# Reading a nanobody interface with an NAD(P)H-binding protein

A loop histidine, whose ring can both pack and hydrogen-bond, marks this site on an NAD(P)H-binding protein from an Actinomycetes bacterium.

Target sequence: MSDSFNEGVRMSRIVVFGGSGYAGQHIVAEAVKRGHEVTSVTRSEPATPVVGAQHVTGSIYDAELLAQLSLDADVFLSSVPSHSGGQQLPSALPHLVEICIKHGIRFGVIGGAGSLLVEEGGLELRVAFADVLPAESMPEINTHAELLQDLRDTPSEFDWFFLSPALAFGAHVPGEHLHVYRIGGDVMLKDAEGNSAISGTDFADAVLDELEHHTHRRARFSVAY

Starting nanobody: QLQLVESGGGLVQAGGSLRLSCTASGSTFLMGWFRQGPGKEREFVASINSILGITYYADSVKGRFTISRDNAKNTLYLQMNSLKSEDTAVYYCAAILYMGFSGEYKHWGKGTRVTVSS

Backbone model:
């Protein structure tokens, strides 16, 4: 069933939590462009909503909202920071597991790069470079790494993925939609010049390719040029 | 709030060199240079992160510009060689504090002007 090459492109009902953030806005836009039914969930009204997406004001931590959204969703995708409004993303996971299993919903996380390995058999980036990273960024970094471990410990029925972006991820990789990227596992991807980069638009391609092709089940993967 | 202060801009002849500096008031994950030429949109020049020193360059400056940083001093450098008239711009230092999630530069300096005369 999951191995059918003729089932690769169909409309999905996708809920994106944090759809107005940098990654989220690109993901919502690409999903609409590909013809998916998209609901963008944000804590406040976005200044520039994506045309063609439904917007809902709310939170991934709101159990009542999750129950409502779960009735008509194929995918819940988290693109929220790991800390928000005094809450941490791992605290939402037990309820997400329960509701996603109940309704046959796939759960994806746009996670951080901090849990990627420097090299095969090596340290995680967040451990290897703790002394040079800003102290105020460490809670976000460490909580995403904690979430990855929590996901690995969930029941086997819970269909999740965790996608780590490249180190150079953001507006400084501007504008180009190259339609290419490489896929890695736990070890940080570098190109031949030692760079680790991906644009927001190509990252969104990678997310949507994963949602459409189901290449990773209960796994972390990474993408970069 | 993080402060970014650029220096080293000035007037230089085509083919010449300049070195820009940017001092940050605290640690950052990623620092970069952007520039805005007369009548143009702000564009990316180069970036470097604090952990592996991984760099990224815009195609227009690759091979001519070298970005580096001194983490102990919270200072970013841009060595600009083989300058061309099209390199004339206000150069801005920018920073990202958080690794691997927020791709948006939220911290910007006021800029330093580079003028390349023919």

All structures and binding outcomes here are computed, and none has been checked by experiment. Numbering runs sequentially along each chain, without an antibody scheme, and every swap is in the binder.

## Trial 1

Q: How does Y105S fare against the start?

A: The calculation disfavors it. Y105 packs against and hydrogen-bonds to target H172, whereas the serine variant cannot be placed reliably. Serine is probably too small to replace the ring.

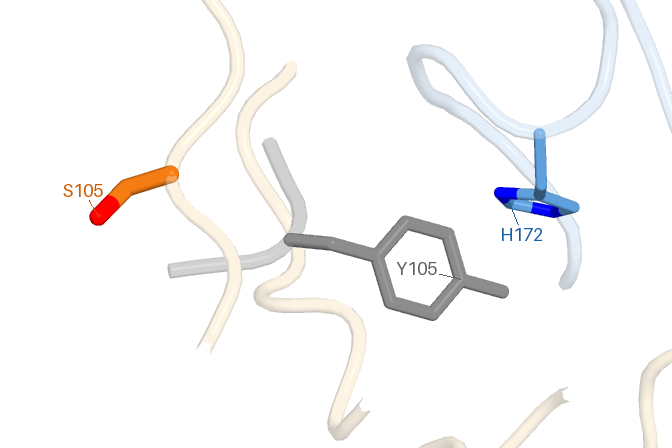
Y105S overlaid on the earlier pose near target H172, with the old side chain gray, the new one orange and the target blue. These views use one predicted model apiece and draw its polar contacts as dashes; the discussion ignores those that don't recur across predictions.

## Trial 2

Q: What do L97E and F101D do together?

A: They make binding less likely, by the model. L97 only grazes target P134, E136 and S137, but F101 rests against target S79, V80, P81 and H144. The new pose is uncertain. Burying a charge may be costly, though neither swap is tested alone.

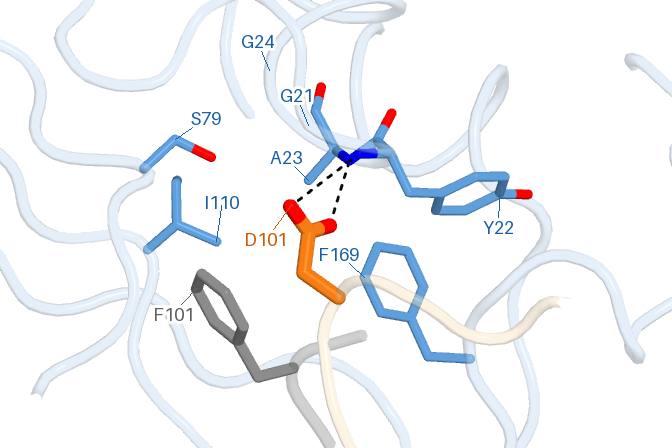
F101D near target Y22, S79, I110 and F169.

## Trial 3

Q: What happens when Y105F removes just the hydroxyl?

A: The calculation rates it about the same, so Y105 stays. Beside the serine result, this suggests the ring matters more than the hydrogen bond to target H172, although no dependable pose confirms it.

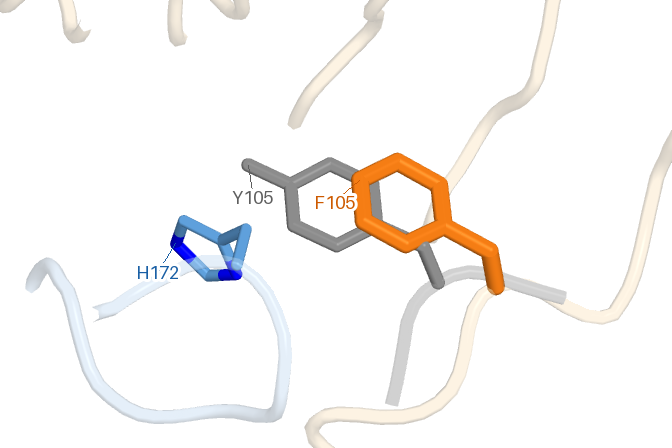
Y105F beside target H172.

## Trial 4

Q: How does G103V affect the design?

A: It is disfavored by the calculation. G103 forms a backbone-to-backbone hydrogen bond with target A171, and the valine variant has no clear placement. A branched side chain may obstruct that close approach.

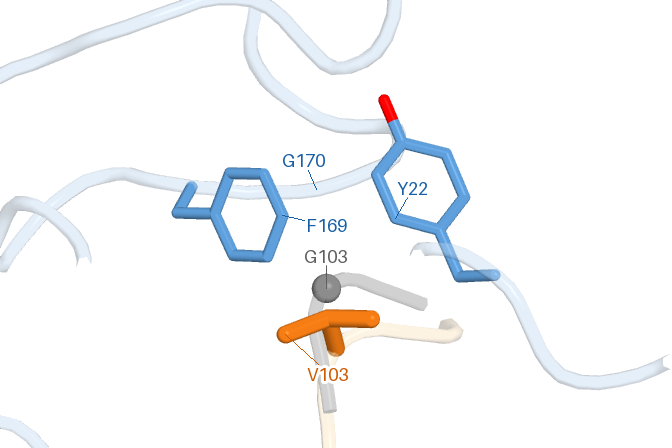
G103V near target Y22, F169 and G170.

## Trial 5

Q: What follows from Y98L with F101Y?

A: Binding is about as likely, by the model, and neither swap is kept. L98 meets target S137 as the tyrosine does. Y101 retains target V80 and P81 but loses S79 and H144. Apparently enough packing survives.

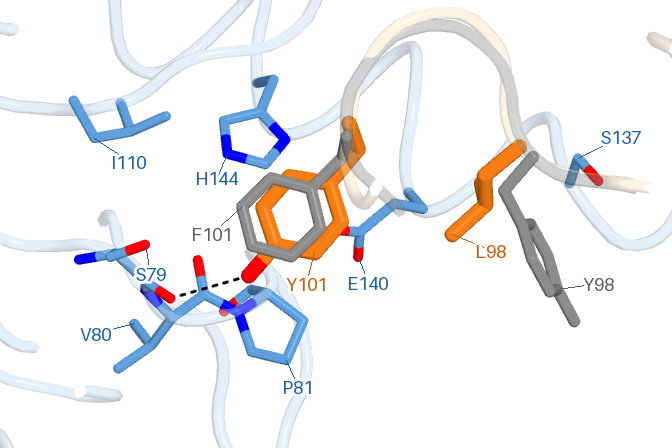
F101Y and Y98L with target V80, P81, S137 and H144.

## Trial 6

Q: How does F101A with S102F compare?

A: The calculation favors the pair, which becomes the running best. S102 has no steady partner, but F102 packs against target V80, P81 and E140. A101 leaves the patch that F101 occupied and meets target F169.

Elsewhere, binder S50 gains target V132 and binder I96 gains target H172. Binder F44, Y56 and G103 lose their contacts with target H172, V173 and A171, respectively. Shifting the ring along the loop may improve its fit, but the credit belongs to the swaps jointly.

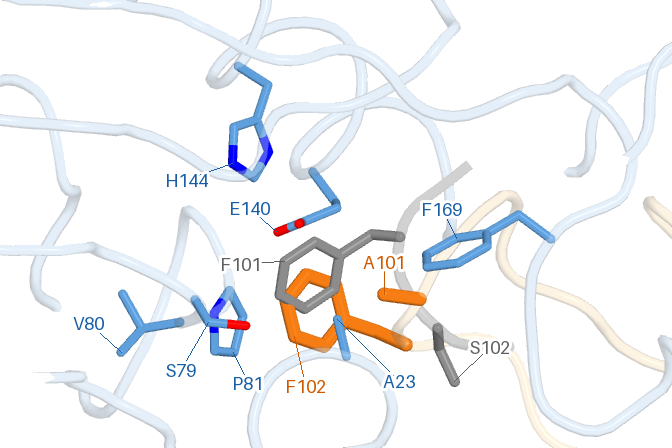
F101A and S102F with target V80, P81, E140 and F169.

## Trial 7

Q: What is the effect of L97N plus F102V?

A: By the model, this variant is far less likely to bind. In the running best, L97 lies against target E136 and F102 covers the patch around target P81. Both swaps reduce nonpolar surface, a plausible cause, but their effects cannot be separated and the new pose is unresolved.

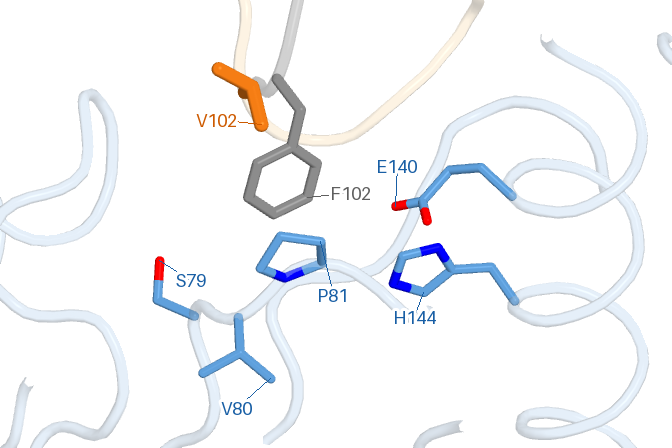
F102V near target V80, P81 and E140.

## Trial 8

Q: Where does L52G rank?

A: It is strongly disfavored by the calculation. L52 contacts target F129 and M188, and the glycine variant yields no trustworthy pose. Glycine presumably gives up that hydrophobic packing and may loosen the loop.

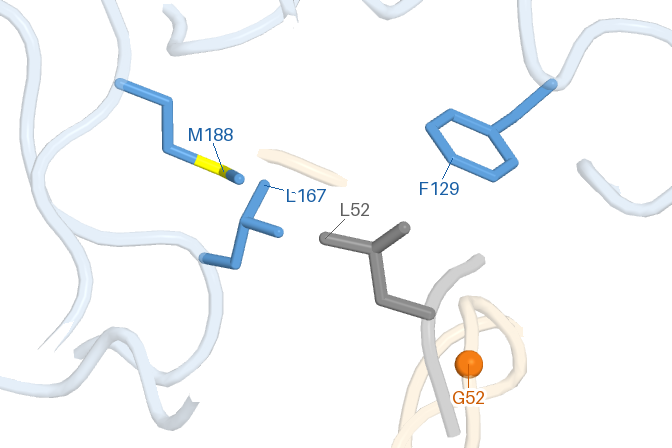
L52G with target F129, L167 and M188.

## Trial 9

Q: What comes of combining L30I and N49F?

A: Binding becomes far more likely, by the model, and both swaps enter the running best. N49 only brushes target L167, while F49 packs against both L167 and A168. I30 makes lighter contact with target H172 than L30 does.

Binder Y56 also gains target A168 and V173, binder L52 trades target F129 for L167, and binder S50 loses target V132. An aromatic ring plausibly suits this nonpolar loop better than an amide, though this trial does not isolate it.

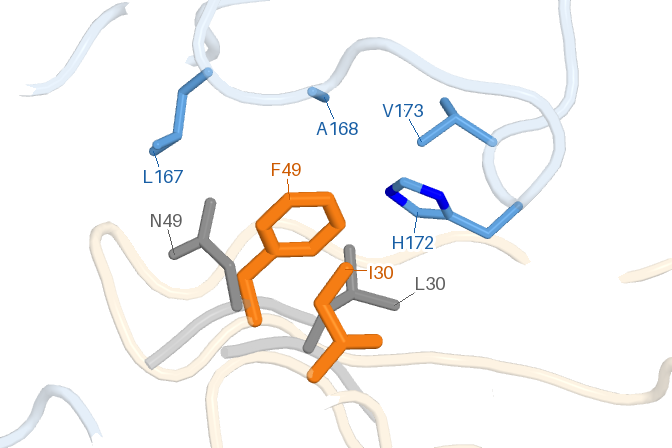
N49F and L30I with target L167, A168, H172 and V173.

## Trial 10

Q: What does F49L do on its own?

A: The calculation disfavors it heavily. L49 reaches target L167 but not A168. Binder L52 returns from target L167 to F129, while binder Y56 and L97 lose target V173 and E136, respectively. Hydrophobicity alone seems insufficient: the ring's reach may help seat the wider interface.

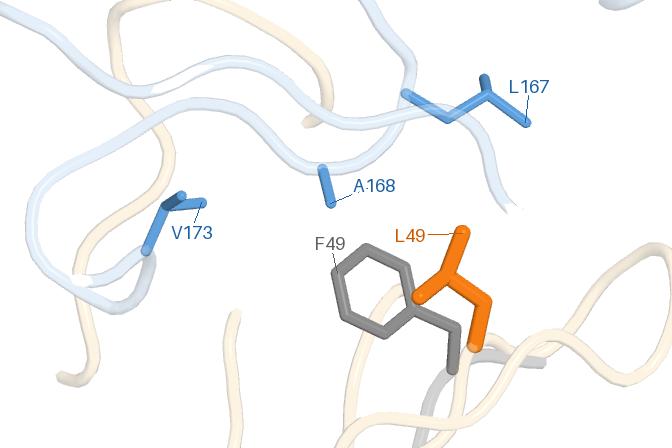
F49L near target L167, A168 and V173.

## Trial 11

Q: How does I51V, one carbon shorter, fare?

A: It is much less likely to bind, by the model. I51 nestles among target F129, L133 and L167. Valine may underfill this hydrophobic cluster, although its placement is too uncertain to tell.

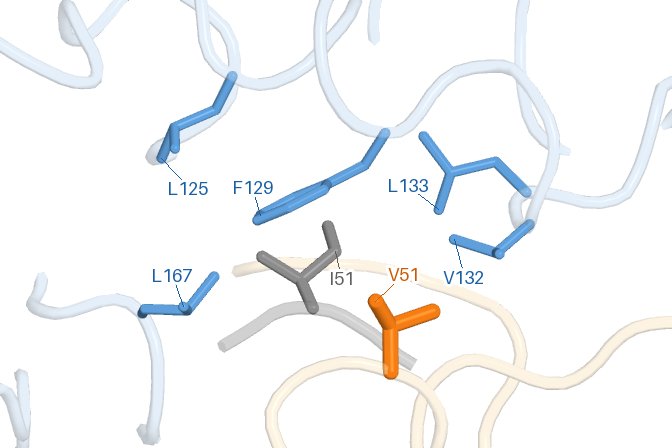
I51V among target L125, F129, V132, L133 and L167.

## Trial 12

Q: What results from F29K with M99Q?

A: The pair is strongly disfavored by the calculation. F29 contacts target L133 and L167. M99 packs among target A113, L125, I141 and L167, with a backbone hydrogen bond to S137. No reliable pose emerges for the variant. Polar ends probably suit these greasy surroundings poorly, but either swap could be responsible.

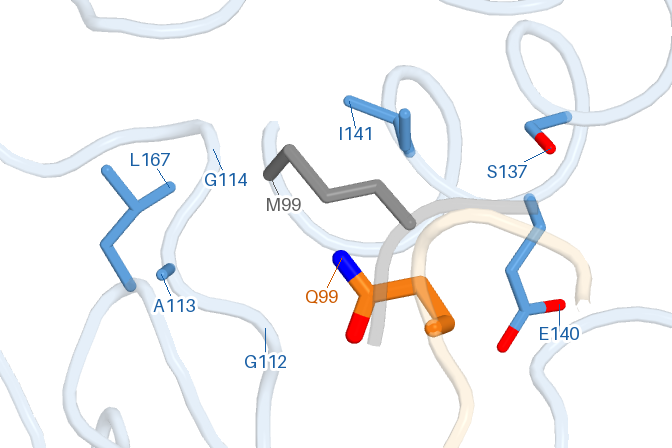
M99Q near target A113, S137, I141 and L167.

## Trial 13

Q: How does the design respond to G103R?

A: The model makes it far less likely to bind. G103 now has a backbone hydrogen bond to target H172, and the arginine variant's position is unclear. With valine also disfavored, this spot seems to need glycine's small size or backbone freedom.

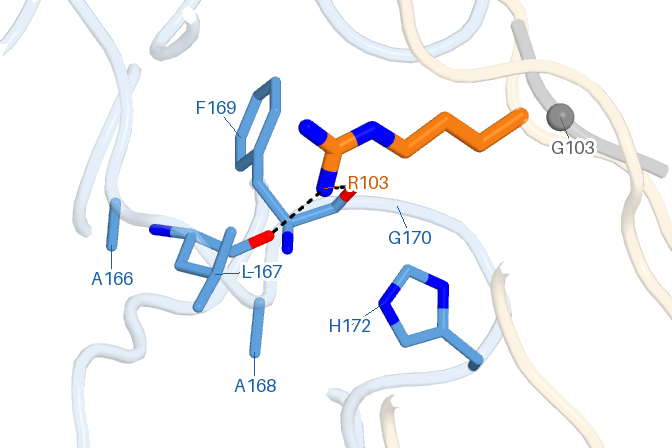
G103R beside target L167, A168, F169, G170 and H172.

## Trial 14

Q: What does I30V change?

A: The calculation favors it, and it becomes the running best. Both side chains only skim target H172, and binder F49 loses its packing against target L167. These contacts do not explain the gain.

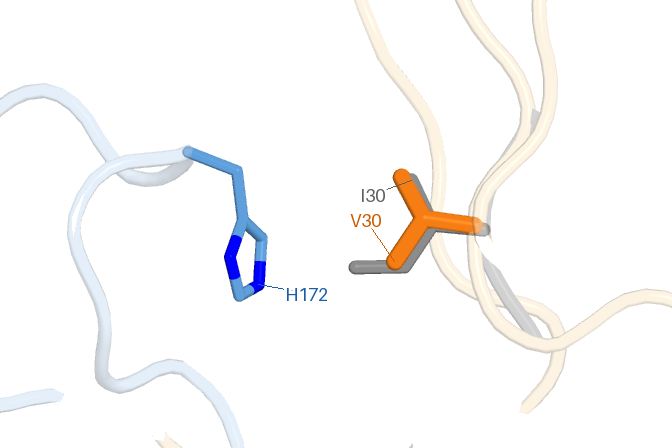
I30V beside target H172.

## What the target wants

The best design overall comes from trial 14 and carries L30V, N49F, F101A and S102F. By the model, it is far more likely to bind than the start, and its interface is predicted with confidence.

Final sequence: QLQLVESGGGLVQAGGSLRLSCTASGSTFVMGWFRQGPGKEREFVASIFSILGITYYADSVKGRFTISRDNAKNTLYLQMNSLKSEDTAVYYCAAILYMGAFGEYKHWGKGTRVTVSS

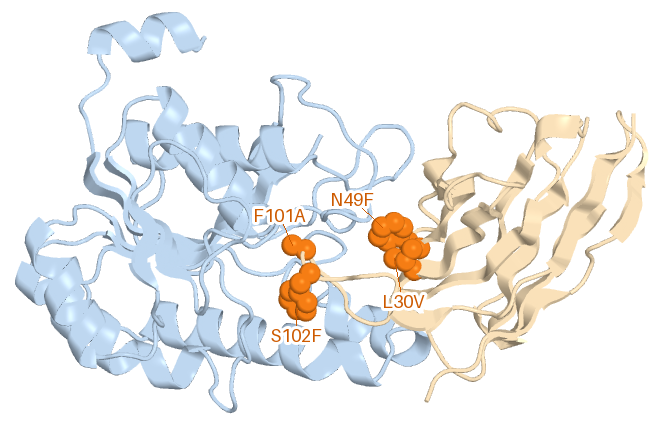
The final complex, with the target pale blue, the binder pale orange and side chains that differ from the start as orange spheres.

The predictions favor hydrophobic coverage of target F129, L133, L167, A168 and M188. Single swaps support phenylalanine at binder position 49, isoleucine at 51 and leucine at 52. Binder F29 and M99 extend this nonpolar surface, though they are tested only together.

Paired swaps also favor a small A101 beside an aromatic F102, which meets target P81, with binder L97 retained near target E136. Around target H172, the predictions prefer glycine at binder position 103, valine over isoleucine at 30 and, at least in the starting design, a ring at 105.

The changes to avoid, by these predictions, are trimming positions 49, 51 or 52, adding a side chain at 103, and putting charged or strongly polar groups in place of hydrophobic contacts.